The binder covers a surface of strands and adjoining loops on a bacterial YokE-like PH domain-containing protein, where aromatic and aliphatic side chains lie among polar ones. All structures and outcomes here are computed predictions, untested by experiment.

Target sequence: MSKLKILNETPLDFQEKFLFGKWEVSYLDLMEVNQGSPLVGSLSINGQVIIKEQGFGGPLLYFNRKIYIPVFIRRFCVVGFRLATLNLYDLSIEYIGGIEDLVYLKEIKGNRIYFYTDIYKKHRKEFNFILTNISQEYAVN

Starting minibinder, 63 residues: QVVIFDLDDDDPEMGAEEIRTFFDLSEARVEKILKLLPERYKGKKRFSQEQVADIARIIAKEQ

A model of the two together, with the target as the first chain:
Amino acid sequence: MSKLKILNETPLDFQEKFLFGKWEVSYLDLMEVNQGSPLVGSLSINGQVIIKEQGFGGPLLYFNRKIYIPVFIRRFCVVGFRLATLNLYDLSIEYIGGIEDLVYLKEIKGNRIYFYTDIYKKHRKEFNFILTNISQEYAVN
Amino acid sequence: QVVIFDLDDDDPEMGAEEIRTFFDLSEARVEKILKLLPERYKGKKRFSQEQVADIARIIAKEQ
């Protein structure tokens, strides 16, 4: 039984290709937006580019046929990342929170996802009920 | 220090101890939660990630 190699990943250097069950997930054309900034690239799932022209950061986390992934936001004078979930079954995307300076994902533990908002890990945040509240997030919209 | 889940054909399953540490539960608490599972889970020792999400719902109701 083959296993993925465990890596110390950062938003500046993360794994670009994954096989989650039958889904091949790949970042494409990862590049720094500015010198020394986090990497951003397109995302492909089984050869299909997800949300054309949308940039995605890393690292991502996987649980139960969903990936949790930073989405790069550049709108007018706002630059940052927003945490989203991508459902691998139907390729739908849902945003979990607001715009942060950085979404540096740490882990999924229990019904929570933990992340840092800076590269030096000085500021930690969490979202609760990530495994159980998908319908509530839809309903609030 | 990011841990990537090992995947071949299927997602890794969890037993009672993995569930206990995943949700940060005491031994007594995990035993109680597992007893509250629906009848379709009776006797199961290993749980899929989808089934772990069901367990998360039961844990949330008990808080």

At the start, the binder's first helix sets F22 against target F63 and I108 to G110. Its third helix meets target F63, N64, L131 and T132, and a loop reaches target F20 and Y62. Each mutant is built on the best design so far and compared with it, and every replacement is in the binder.

The first mutant has L to P at position 7 and M to R at position 14, both in a loop. Binder L7 rests on target F20, and binder M14 grazes target F63. Predicted engagement with the target fades. No reliable pose emerges to show which replacement is responsible, and both are dropped.

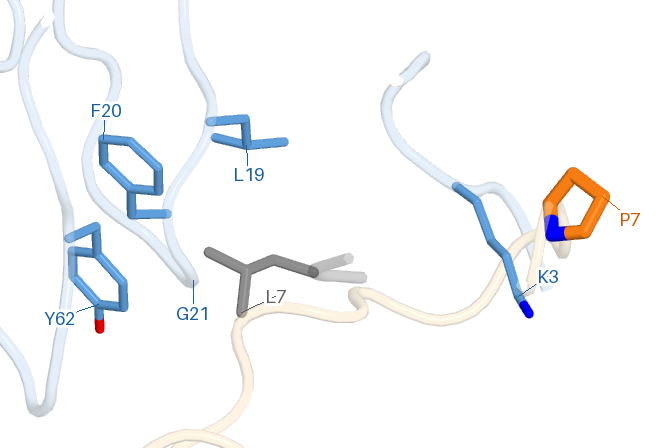
L to P at position 7, laid onto the earlier pose near target F20 and Y62, with the old side chain gray, the new one orange and target residues blue. Each close-up shows one of several predicted models, with close polar atoms joined by dashes; a bond that most other predictions lack is treated as absent in the text.

Next come I to L at position 4, in the first strand, and D to V at loop position 11. The isoleucine skims target K5 and Q15, while the aspartate lies against target Y62 and hydrogen-bonds to it. Computed binding strength shrinks, and the pose is uncertain. Valine cannot make that side-chain bond, which may contribute.

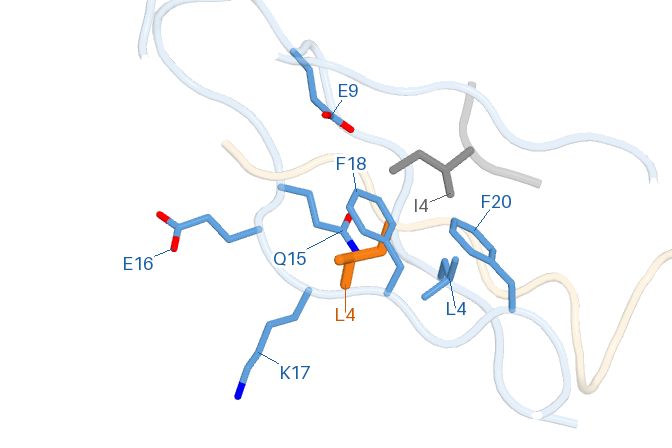
I to L at position 4, overlaid on the earlier pose near target Q15 and F18.

Q to F at position 1 is paired with Q to M at position 49. The terminal glutamine brushes target N8; the one in the third helix contacts target F63 and N64, hydrogen-bonding to the latter's backbone. With these replacements, the binder is predicted to bind less strongly. Its placement is unresolved, but methionine would give up that bond.

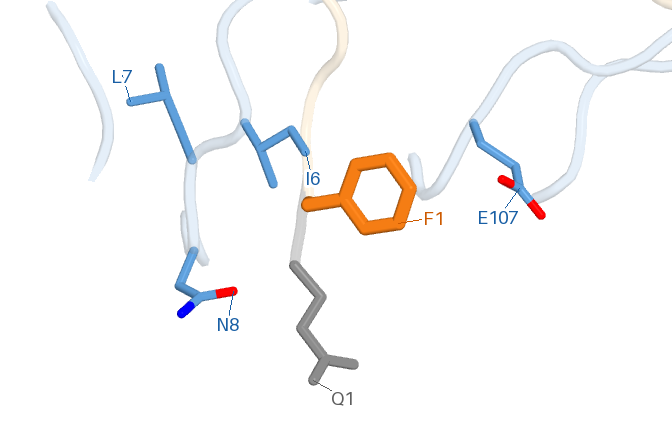
Q to F at position 1, near target I6, L7 and N8.

This mutant carries V to Y at strand position 2 and D to L at position 11. The valine has no lasting contact, and the aspartate bonds to target Y62. Modelled engagement weakens, with no dependable pose. Both nonpolar replacements at position 11 accompany losses, suggesting a use for its polar group, though neither is tested alone.

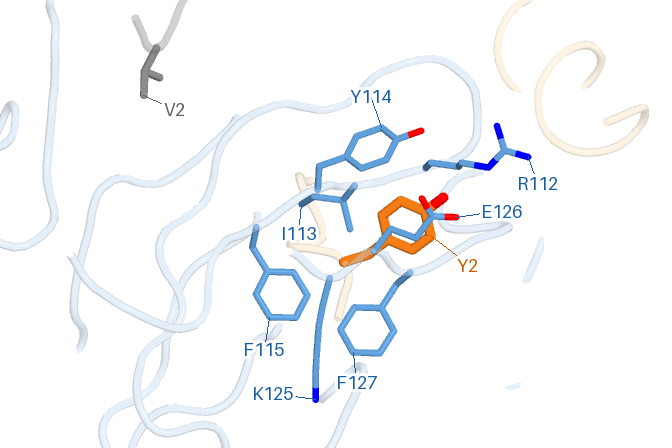
V to Y at position 2, overlaid on the earlier pose near target Y114 and F127.

F to H at position 23 comes with A to V at position 53. The first-helix phenylalanine leans on target G110, and the third-helix alanine just reaches target N64, L131 and T132. Expected binding strength falls. Without a trustworthy pose, contacts cannot apportion the loss.

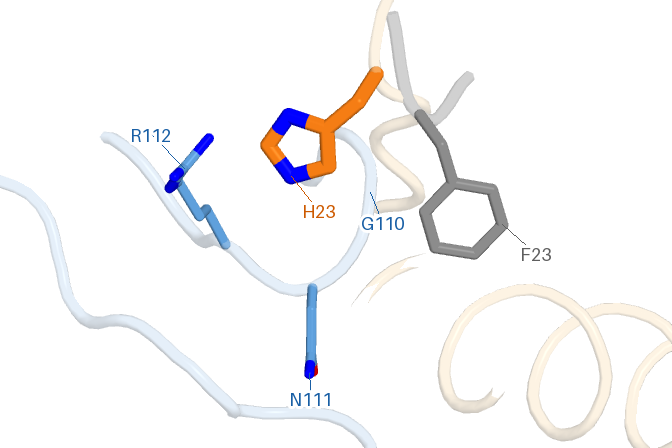
F to H at position 23, overlaid on the earlier pose near target G110 and N111.

The next pair is D to T at loop position 8 and F to I at position 23. The aspartate grazes target M1 to K3 and G21, and the phenylalanine covers target G110. The binder is predicted to hold less tightly, in no clear orientation. Position 23 may prefer phenylalanine, although both of its replacements come with a second change.

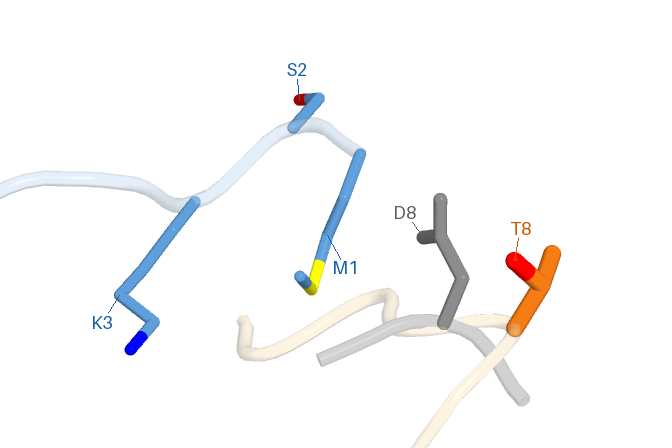
D to T at position 8, near target M1, S2 and K3.

F to S at strand position 5 accompanies D to N at loop position 9. The old residues lightly touch target L4 and G21, respectively. Predicted engagement remains about steady. Serine finds no stable partner, and asparagine brushes target R65. The pose shifts, bringing binder residues 10 to 12 onto target M1 and taking binder F22 off target F63. These changes may cancel, and the starting design stays.

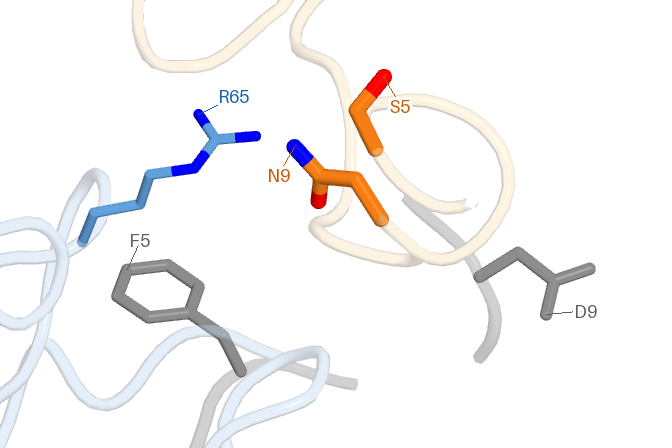
F to S at position 5 and D to N at position 9, with target R65 and the old binder laid onto the new pose.

A to V at position 53 now appears alone. The alanine sits at the edge of contact with target N64, L131 and T132. Computed binding strength grows greatly. Valine packs against target N64 and L131, and in a shifted pose binder F22 reaches target L131 while binder A60 meets target F129. The added methyl groups probably fill a gap beneath the third helix, which suggests that histidine at position 23 caused the earlier pair's loss. This becomes the best design so far.

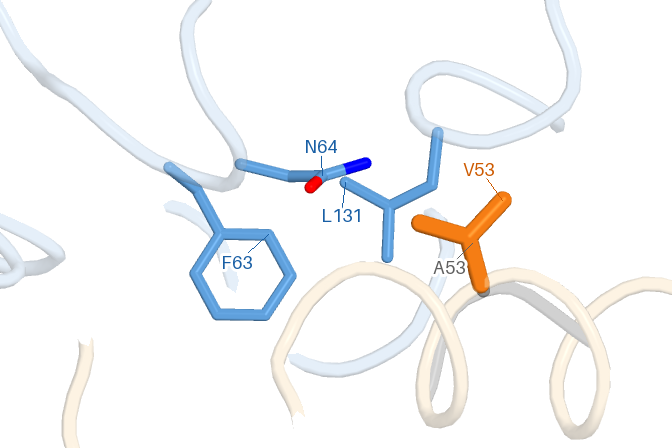
A to V at position 53, near target F63, N64 and L131.

D to T at position 9 joins F to R at position 22. The aspartate has no steady partner, whereas the phenylalanine nestles among target L4, I108 to G110 and L131, with a backbone hydrogen bond to target G110. The binder is predicted to bind far less strongly and has no reliable pose. A charge in this largely nonpolar site is the likelier cause.

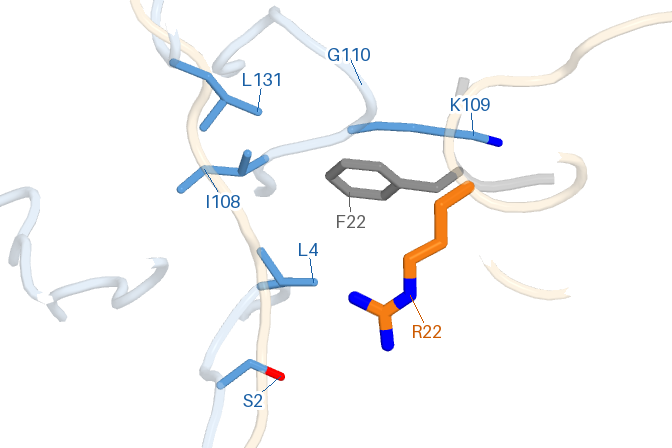
F to R at position 22, overlaid on the earlier pose near target L4, I108 and L131.

In the first strand, V to I at position 2 is combined with I to R at position 4. Neither old residue keeps a target contact in the best design so far. Modelled engagement intensifies. The pose shifts, and binder I2, V3 and R4 form backbone hydrogen bonds with target L7, K106 and K5, respectively. Binder I2 packs against target L7, E9, P59, L61 and K106. Binder R4 lies along target L7 and F18, forms a salt bridge with target E9 and bonds to the backbone of target L60. Strand pairing, supported by packing and complementary charge, plausibly explains the gain. Neither replacement is isolated, and both carry forward.

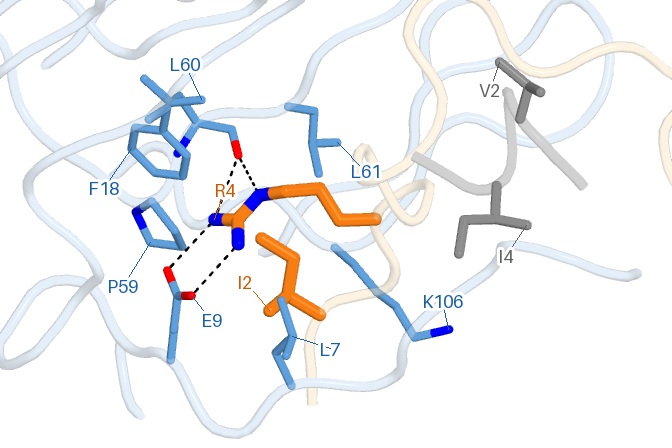
V to I at position 2 and I to R at position 4 near target L7, E9 and F18, with the old binder laid onto the new pose.

Two loop replacements follow, M to L at position 14 and K to R at position 45. The methionine skims target F63, and the lysine has no regular contact. Predicted binding strength shrinks sharply. Neither new residue holds the target, so the contacts leave this loss unexplained.

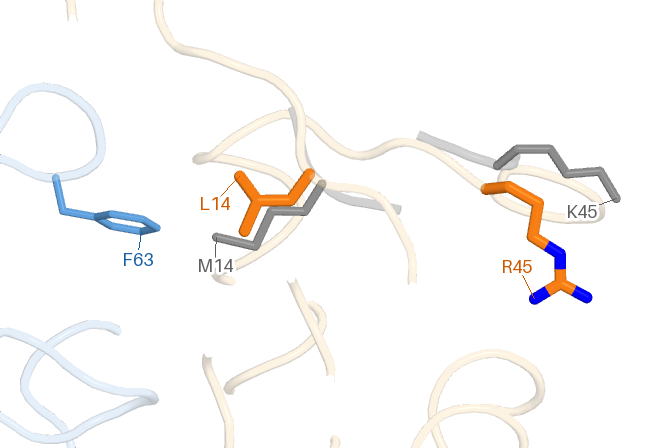
M to L at position 14 and K to R at position 45, with target F63.

F to W at position 22 comes with A to E at position 60. The phenylalanine now contacts target F63 and I108 to G110, and the third-helix alanine rests on target F129. The binder is expected to bind less strongly. Tryptophan keeps the same partners, and glutamate hydrogen-bonds to target N111 and N128. However, binder I2 leaves target L61, and binder D6 loses target K3 and its salt bridge to target K5. The larger ring may disturb the fit.

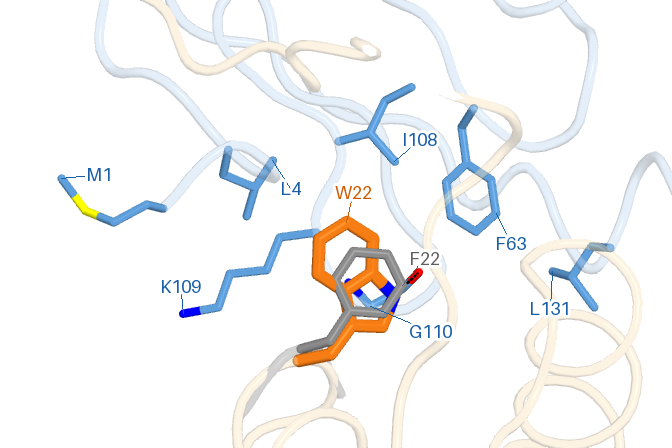
F to W at position 22, near target F63, I108 and G110.

Another mutant combines L to P at position 7 with A to E at position 60. The leucine lies on target F20 and Y62, and the alanine on target F129. Predicted engagement strengthens. Proline keeps both aromatic partners, while glutamate retains target F129 and adds a hydrogen bond to target T132. Binder E18 gains target M1, although binder I2 again leaves target L61 and the salt bridge to target K5 breaks. A stiffer loop or the new bond may help. Each replacement appears earlier in a losing pair, so context seems to matter. Both carry forward.

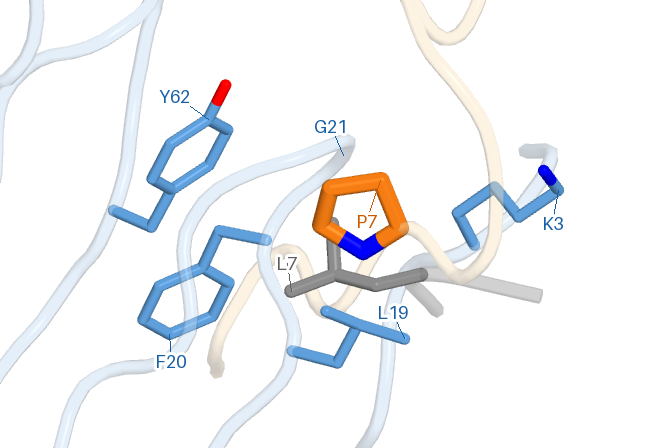
L to P at position 7, near target F20 and Y62.

F to Y at position 5 is paired with F to W at position 22. Binder F5 now contacts target L4 and F63, while binder F22 touches target M1, F63, I108 to G110 and L131. Computed binding strength drops steeply. Tyrosine adds target K3 and Y62, but tryptophan loses target M1 and L131. Binder V53 and R57 also part from target L131 and T132, respectively, as if extra bulk were displacing the third helix.

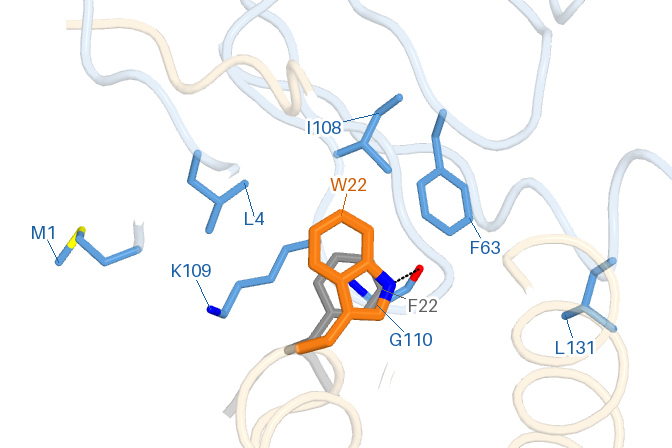
F to W at position 22, near target M1, F63 and L131.

D to Q at loop position 6 accompanies F to W at position 22. The aspartate shares a backbone hydrogen bond with target K3, and the phenylalanine occupies the same site beside target F63 and L131. The binder is predicted to bind much more weakly. Glutamine keeps the bond and adds target K5, but tryptophan again misses target L131, and binder V52, V53 and R57 lose packing. Every mutant with this tryptophan fares worse, which points to crowding, though it is never tested alone.

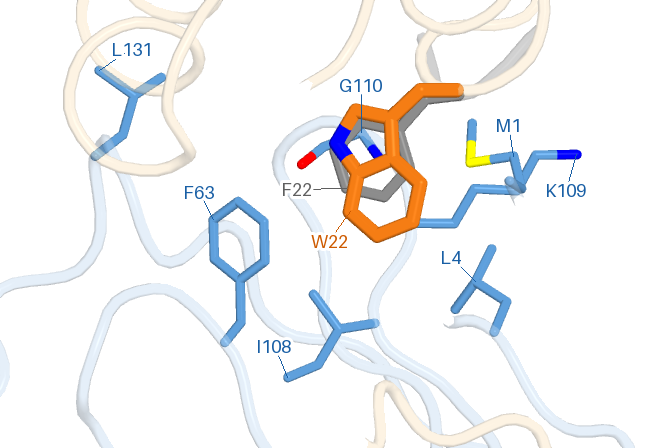
F to W at position 22, near target I108, G110 and L131.

F to Y at position 5 is then made alone, on the ring that contacts target L4 and F63. Modelled engagement fades. Tyrosine keeps both partners and adds target S2; binder M14 gains target F63, and binder E18 loses target M1. These contacts give no clear cause, but the hydroxyl may sit poorly between nonpolar neighbors.

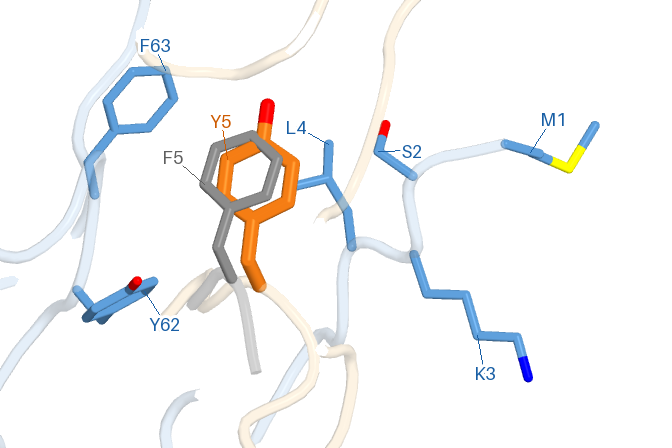
F to Y at position 5, near target S2, L4 and F63.

V to D at strand position 3 comes with E to V at position 18, in the first helix. Binder V3 touches target L4 and E107 and pairs with the backbone of target K106, while binder E18 rests on target M1. Predicted binding strength shrinks greatly, with no credible pose. Aspartate is charged and a poor strand former, so it may undo the pairing.

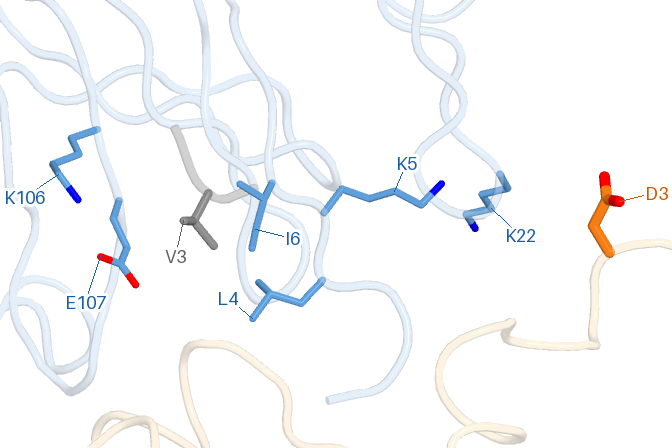
V to D at position 3, overlaid on the earlier pose near target L4, K106 and E107.

R to E at position 4 joins Q to E at position 49. The arginine bonds to target E9, Q15 and L60 beside its strand pairing, and the glutamine holds target F63 and N64. The binder is expected to bind far less tightly, and its pose is unresolved. Repulsion from target E9 is a plausible cause, though position 49 may contribute.

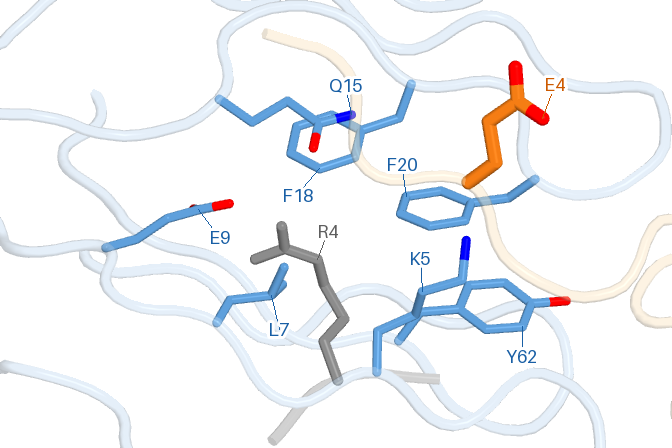
R to E at position 4, overlaid on the earlier pose near target E9, Q15 and F18.

In the third helix, E to K at position 50 is combined with R to D at position 57. The glutamate forms a salt bridge with target R65 and bonds through its backbone to target N64; the arginine lies against target T132. Predicted engagement fades sharply, leaving no dependable pose. Lysine may repel target R65, and aspartate may be too short to reach target T132.

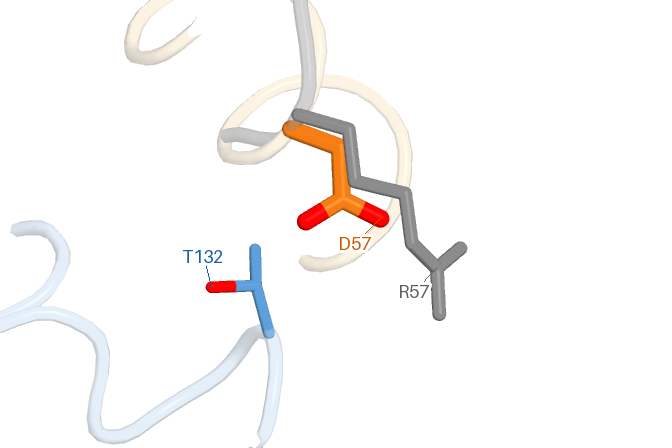
R to D at position 57, overlaid on the earlier pose near target T132.

The best design overall carries V to I at position 2, I to R at position 4, L to P at position 7, A to V at position 53 and A to E at position 60. It is predicted to bind far better than the start, with a confidently modelled interface.

Final sequence: QIVRFDPDDDDPEMGAEEIRTFFDLSEARVEKILKLLPERYKGKKRFSQEQVVDIARIIEKEQ

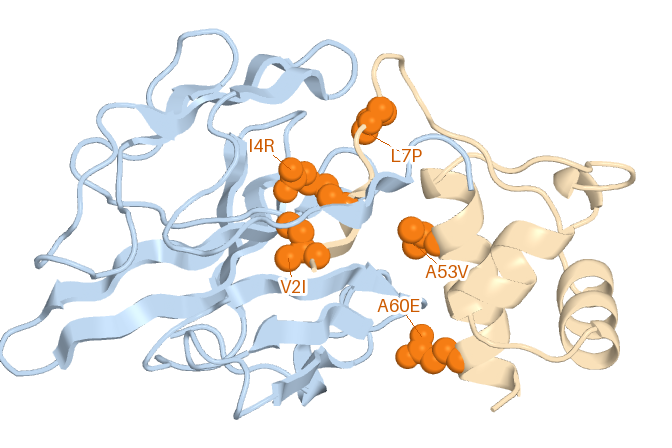
The final complex, with the target pale blue, the binder pale orange and side chains that differ from the start as orange spheres.

For this target, the predictions favor a binder strand that pairs with the backbones of target K5, L7 and K106. It suits branched nonpolar side chains at positions 2 and 3, arginine at 4 facing target E9, and phenylalanine at 5. On the helices, they favor phenylalanine at binder positions 22 and 23 and valine at 53 against target N64 and L131, the only gain traced to a single replacement. Binder Q49, E50 and R57 appear worth keeping, and proline at 7 with glutamate at 60 is favored as a pair.

The predictions disfavor tyrosine at binder position 5. On evidence from paired replacements only, they also argue against tryptophan or arginine at 22, acidic residues at 3 and 4, nonpolar residues at 11, and charge reversals at 50 and 57.